# Swapping side chains on a nanobody against elongation factor 1-beta

The target was elongation factor 1-beta from a Thermoprotei archaeon.

Target sequence: MSGGRVLVVVKVYPESPEVSIEDLIERIKSVLPQNISLEKSEIEEIGFGIKILRAYIVMPEEYEGGTSDIENKLLSTEGVSQIEIEYVTRLPS

Starting nanobody, numbered sequentially along the chain: QVQLQESGGGLVQAGGSLRLSCAAAGRIKSKQLRGWFRQAPGKEREFVGTMLMKKGLLYYADSVKGRFIISRDNAKNTVYLQMNSLKPEDTAVYYCAARVLDPIIGIKFEYWGQGTQVTVSS

Predicted starting complex, target first:
Amino acid sequence: MSGGRVLVVVKVYPESPEVSIEDLIERIKSVLPQNISLEKSEIEEIGFGIKILRAYIVMPEEYEGGTSDIENKLLSTEGVSQIEIEYVTRLPS
Amino acid sequence: QVQLQESGGGLVQAGGSLRLSCAAAGRIKSKQLRGWFRQAPGKEREFVGTMLMKKGLLYYADSVKGRFIISRDNAKNTVYLQMNSLKPEDTAVYYCAARVLDPIIGIKFEYWGQGTQVTVSS
Repeated sequence: MSGGRVLVVVKVYPESPEVSIEDLIERIKSVLPQNISLEKSEIEEIGFGIKILRAYIVMPEEYEGGTSDIENKLLSTEGVSQIEIEYVTRLPS
Repeated sequence: QVQLQESGGGLVQAGGSLRLSCAAAGRIKSKQLRGWFRQAPGKEREFVGTMLMKKGLLYYADSVKGRFIISRDNAKNTVYLQMNSLKPEDTAVYYCAARVLDPIIGIKFEYWGQGTQVTVSS
């Protein structure tokens, strides 16, 4: 299926303040399937020296398992404590 | 505007416990951090721990991990710091702090309490 693509924006909360956001980015890239890509990464400082990752993930609209599969893969990534889907939107064709 | 007031400090023997409270007064917007810092004489203020209030997610400095526990009572708008297995090096003035996003103007504000003394004797 070569249909639409979906942008999933996810906040990734590290296990501790000592976890490198750059390391998390690399680990996330390694757990994503070939047809899903991490298109953009932002570091958000939420206060008191705590940083989180905002990940912009693009996936096929008809990806098997949908966002739940992505959530599970992210949560299983070393150094990740929690994740939060911020929003999901269809990309223009 | 938010006002923070610490309480519960005092003198305790090494190995003992204390619970600090931080009551917040005033209108608190969603998506806030509540945290604890401490400052010993002659030293810079250091991070102790924080709670991300929306998710209840906790972060601690390595020096207190496993000994200090942050908790909350949303009905009283209060955050606690349970300090166990206290050591003389935990002696400091303890400050609570809040970082709050104002969703209307998009600016984050930091609020600090006036501090409460904790003294751990050997």

Every structure and binding effect here was predicted by computer, not measured in a lab.

## CDR2 and CDR1

The CDR2 swap K55L strengthened predicted binding. The binder's lysine had rested against the target's Y13 and Q82, while leucine kept only Y13. A hydrophobic side chain plausibly suited that aromatic ring better than a flexible, charged one. This design became the running best.

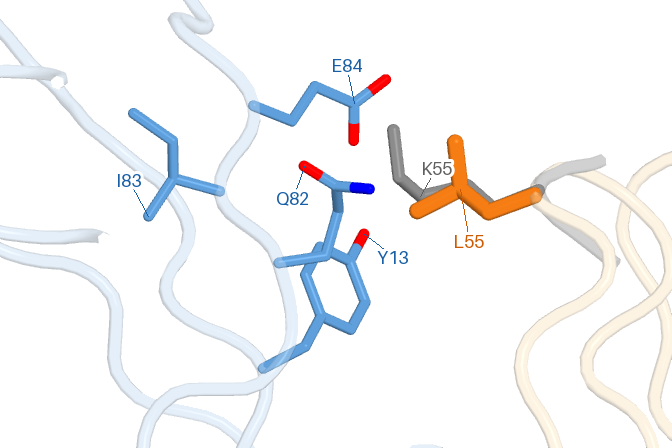
K55L near the target's Y13, Q82 and E84, with the old side chain in gray, the new one in orange and target residues in blue. Throughout, dashed lines are the polar contacts of just the one model drawn; a bond that most other predictions lack is treated as absent in the text.

Think of the next design, K29S in CDR1, as a neutral swap for predicted binding. Neither lysine nor serine made lasting contact with the target, so there was little to gain or lose. The running best kept K29.

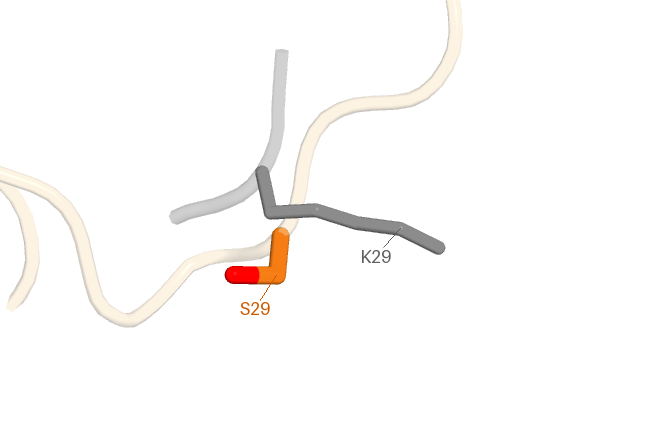
K29S, with no target residue close enough to be drawn.

Predicted affinity for the L33S design fell sharply. This CDR1 leucine had lain against the target's I46, G47 and F48, a greasy stretch that small, polar serine would struggle to cover. The design had no reliable modelled binding arrangement, and L33 stayed.

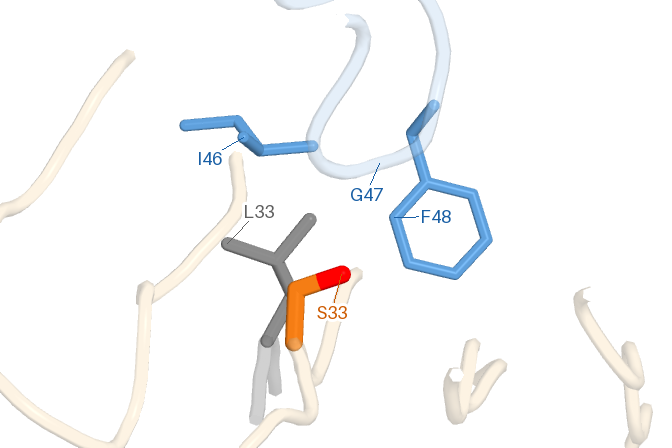
L33S beside the target's I46, G47 and F48.

## CDR2 and its neighbors

Together, L55I and Y59M in CDR2 and K108R in CDR3 greatly weakened predicted binding. L55 had touched the target's Y13, and K108 had only grazed its E45 and I46. Y59 had done much more, hydrogen bonding to the backbone of the target's P14 and nestling against P14, E15, S16, P17 and I50. Losing that tyrosine was the obvious suspect, but with three swaps and no dependable modelled complex, the blame could not be assigned. None was kept.

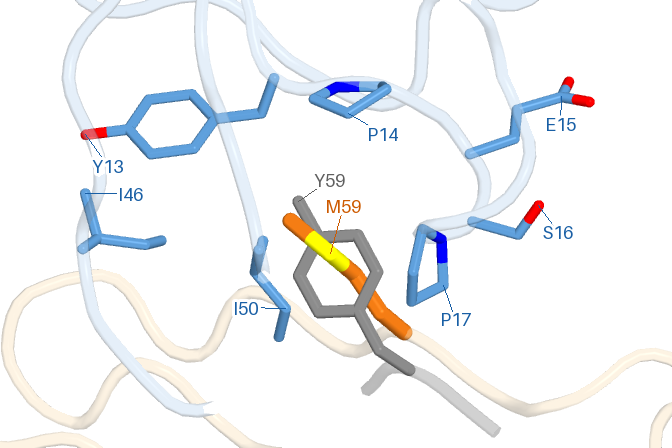
Y59M beside the target's Y13 to P17, I46 and I50.

T50F, in CDR2, amounted to a major downgrade in predicted binding. The binder's compact threonine had sat against the target's I50, and with phenylalanine the nanobody could not be placed convincingly. The ring was probably too large for the space, and T50 remained.

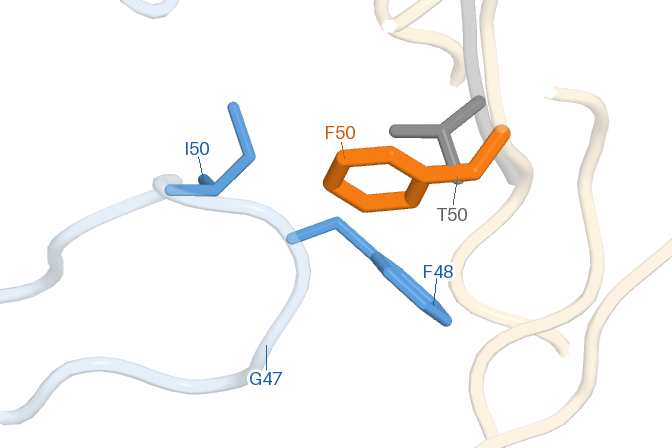
T50F near the target's G47, F48 and I50.

Predicted affinity for the Y59L design dropped steeply, and no trustworthy complex emerged. Leucine is hydrophobic, but it has neither tyrosine's broad ring nor its hydroxyl. Changing this position alone was enough to do the damage, suggesting that the target's P14 to P17 stretch needed the ring, the hydrogen bond or both. Y59 stayed.

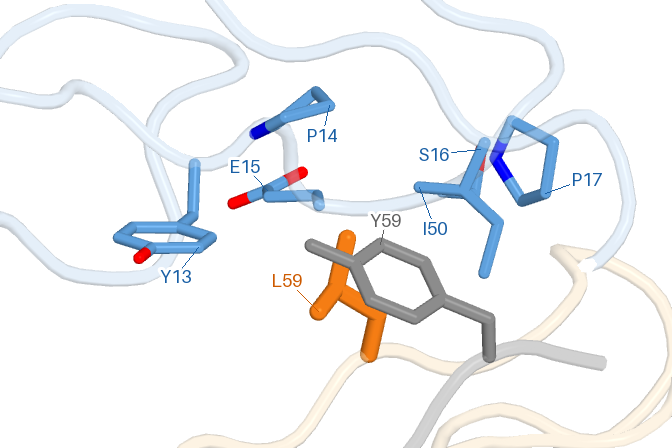
Y59L beside the target's Y13 to P17 and I50.

## Around the target's I46 to I50

Combining G35P, Y59N and R99T, one swap in each CDR, made predicted binding much weaker and left the binding geometry uncertain. G35 had brushed the target's F48, R99 had lain along G47 and F48, and Y59 had covered P14 to P17. Proline restricts the backbone, while asparagine and threonine are much shorter than the residues they replaced. Any of these could have hurt, and the running best was unchanged.

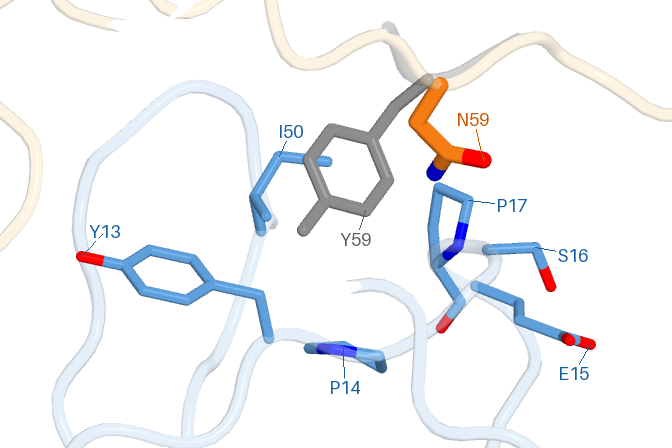
Y59N, laid onto the earlier design's pose, near the target's Y13 to P17 and I50.

The trio L33K, G35Y and T50L proved a severe downgrade in predicted binding. It put a charge where leucine had covered the target's I46 to F48, a large ring where glycine had skimmed F48, and extra bulk next to I50. No credible complex was modelled, so the effects could not be separated. All three were dropped.

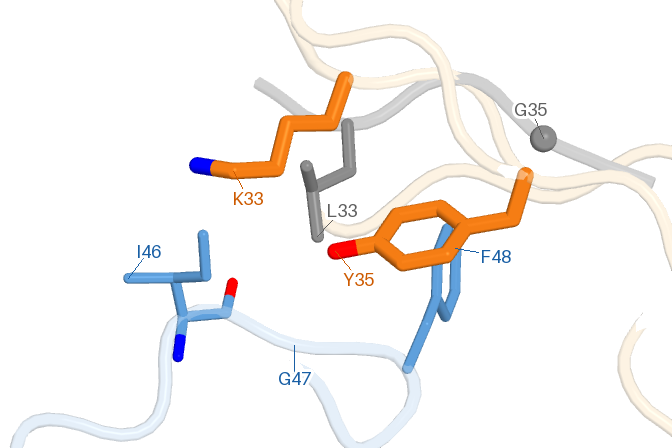
G35Y and L33K, laid onto the earlier design's pose, near the target's I46, G47 and F48.

Predicted affinity for the L33Q design went far down. Glutamine still touched the target's G47 and F48 and even added a hydrogen bond to the G47 backbone. It lost I46, though, which the binder's L52 now touched. Read alongside L33S, this suggested that hydrophobic cover mattered more here than an extra hydrogen bond. Leucine stayed.

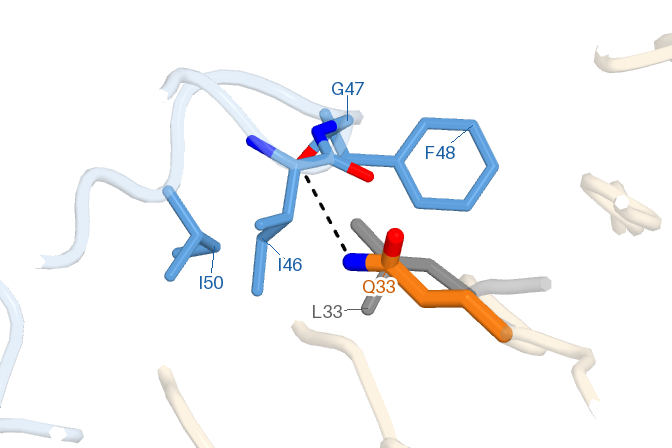
L33Q near the target's I46, G47, F48 and I50.

## The edges of CDR1 and CDR3

K29S, I105L and K108F together left predicted binding about as it was. The binder's positions 29 and 105 had no persistent target contact before or after, and F108 gave up lysine's faint touch on the target's E45 and I46. Elsewhere, the binder's R99 gained a hydrogen bond to the I46 backbone, with no clear net benefit. These swaps were not carried forward.

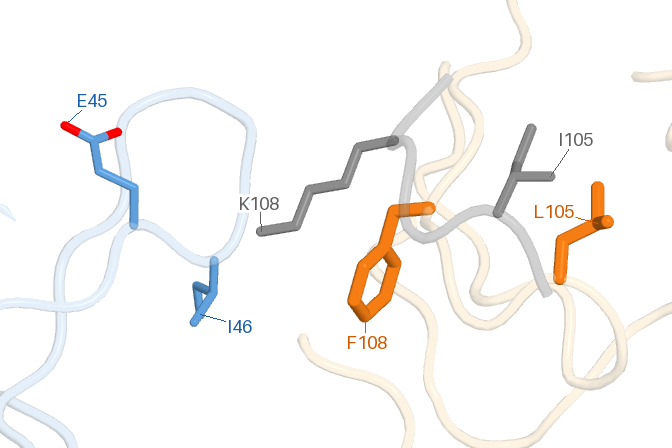
K108F and I105L near the target's E45 and I46.

The set of S30N, R34M and E110D came out as an upgrade to predicted binding. Position 30 stayed clear of the target, M34 picked up a light touch on the target's F48, and D110 grazed F48 just as glutamate had. The binder's framework residue F47 also gained contact with the target's I50. A slightly snugger hydrophobic fit may have helped, but these small shifts did not clearly explain the gain, and no swap could take the credit alone. All three joined K55L in the running best.

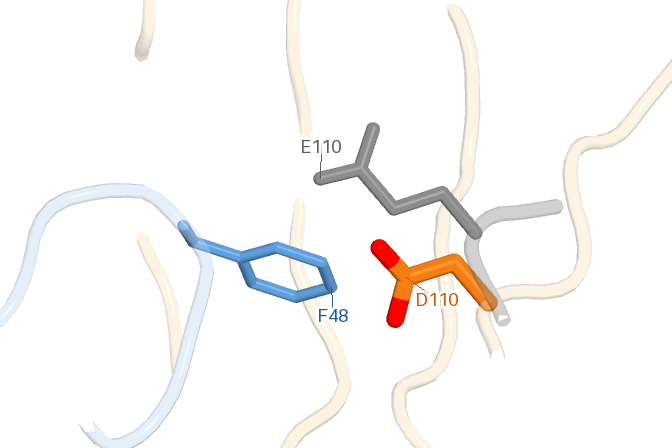
E110D near the target's F48.

## CDR2 and CDR3 against the hydrophobic residues

Predicted affinity for the design with T50S, Y59M and R99I plunged. S50 hardly reached the target's I50. M59 kept P14, P17 and I50 but lost E15, S16 and the backbone hydrogen bond, while I99 still met G47 and F48. The binder's F47 also lost the target's F48 and gained P17. The thinner contacts fit the result without singling out one cause, and the design was set aside.

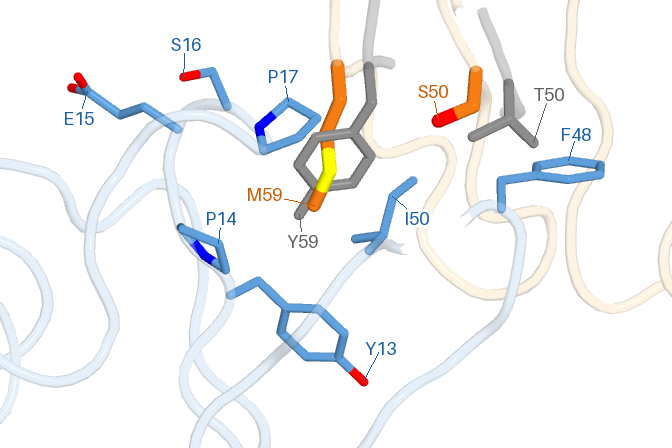
Y59M and T50S near the target's Y13 to P17, F48 and I50.

L52F in the binder's CDR2 weakened predicted binding drastically. Both leucine and phenylalanine leaned on the target's Y13, so the contacts alone did not explain the loss. The larger, stiffer ring may have crowded the interface. The running best kept leucine.

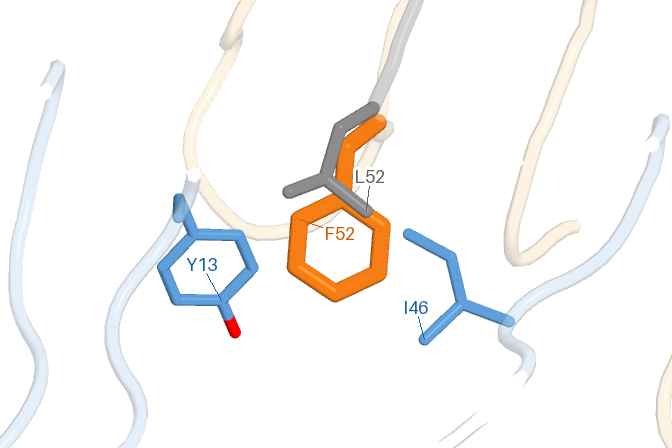
L52F near the target's Y13 and I46.

On its own, R99T in CDR3 was a downgrade to predicted binding. Arginine had pressed against the target's G47 and F48, whereas threonine only brushed I46, G47 and F48. The binder's F47 and T50 both lost the target's I50, and T50 met F48 instead. Arginine's long side chain probably supplied packing that threonine lacked the reach for, and R99 was retained.

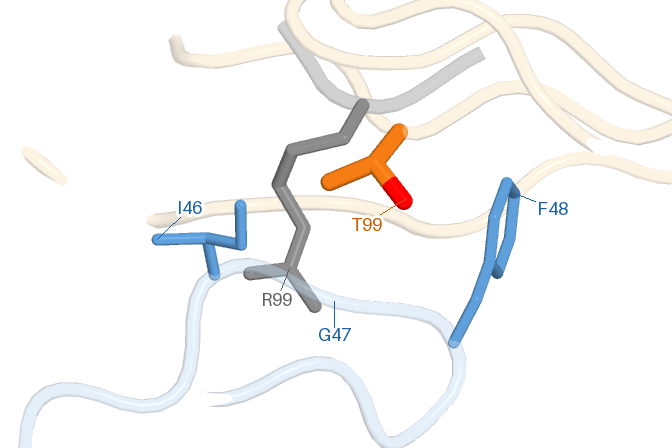
R99T beside the target's I46, G47 and F48.

Predicted affinity for the L52V design went up. Valine touched the target's Y13 just as leucine had, so no new contact accounted for the gain. Together with L52F, the result suggested a tight spot where a smaller hydrophobic side chain fit more comfortably. L52V entered the running best.

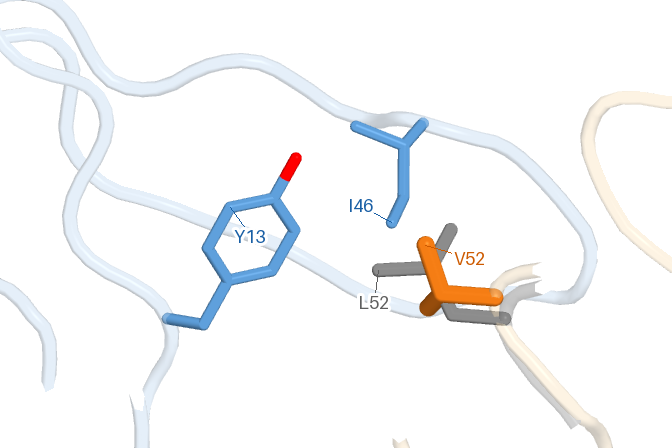
L52V near the target's Y13 and I46.

R99A in the binder greatly weakened predicted binding, leaving no reliable modelled complex. Alanine removed nearly all of the side chain that had lain along the target's G47 and F48. The loss was larger than with threonine, consistent with a need for reach here, although a role for arginine's charge could not be excluded. R99 stayed.

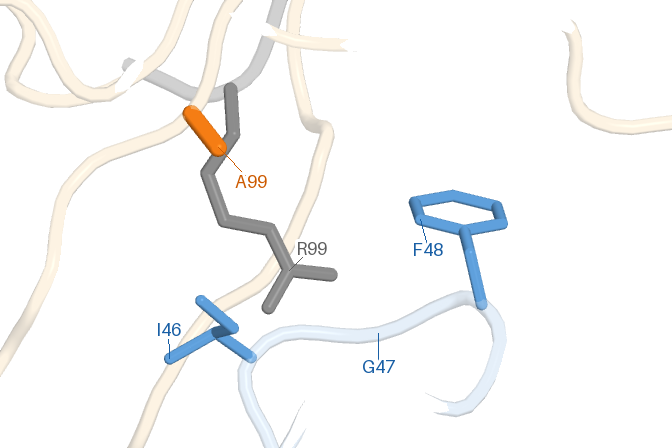
R99A beside the target's I46, G47 and F48.

## The whole interface

The best design overall carried S30N, R34M, L52V, K55L and E110D. Its predicted binding was far better than the starting nanobody's, and its interface was modelled with confidence.

Final sequence: QVQLQESGGGLVQAGGSLRLSCAAAGRIKNKQLMGWFRQAPGKEREFVGTMVMKLGLLYYADSVKGRFIISRDNAKNTVYLQMNSLKPEDTAVYYCAARVLDPIIGIKFDYWGQGTQVTVSS

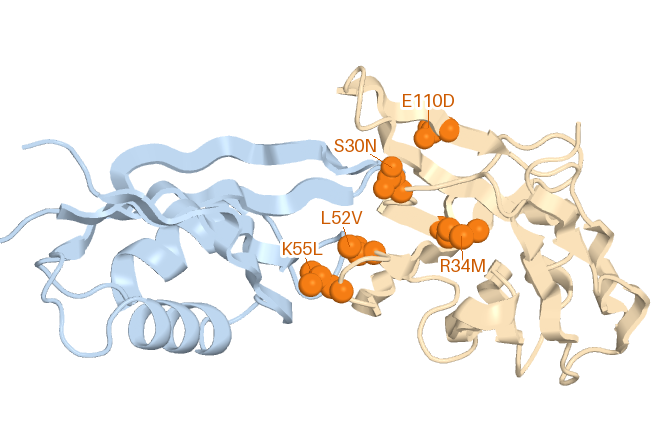
The final complex, with the target in pale blue, the binder in pale orange and side chains that differ from the start as orange spheres.

The predictions favored close-fitting, largely hydrophobic cover over the target's I46, G47, F48 and I50. The binder supplied it through L33, F37, F47, T50, A97 and R99. Position 33 did best as leucine, position 50 as compact threonine and position 99 as long arginine. The target's P14 to P17 stretch favored the binder's Y59, with its broad ring and hydrogen bond to the P14 backbone, and every design that replaced it fared far worse.

Against the target's Y13, the predictions favored modest aliphatic side chains, provided by the binder's V52, L55 and L57. The binder's K54 and K65 formed salt bridges with the target's E84 and E18 respectively, while the binder's D62 sat near the like-charged E18, but none of these positions was varied.

The predictions argued against polar side chains at binder position 33, bulky rings at 50 or 52, short side chains at 99 and giving up the tyrosine at 59.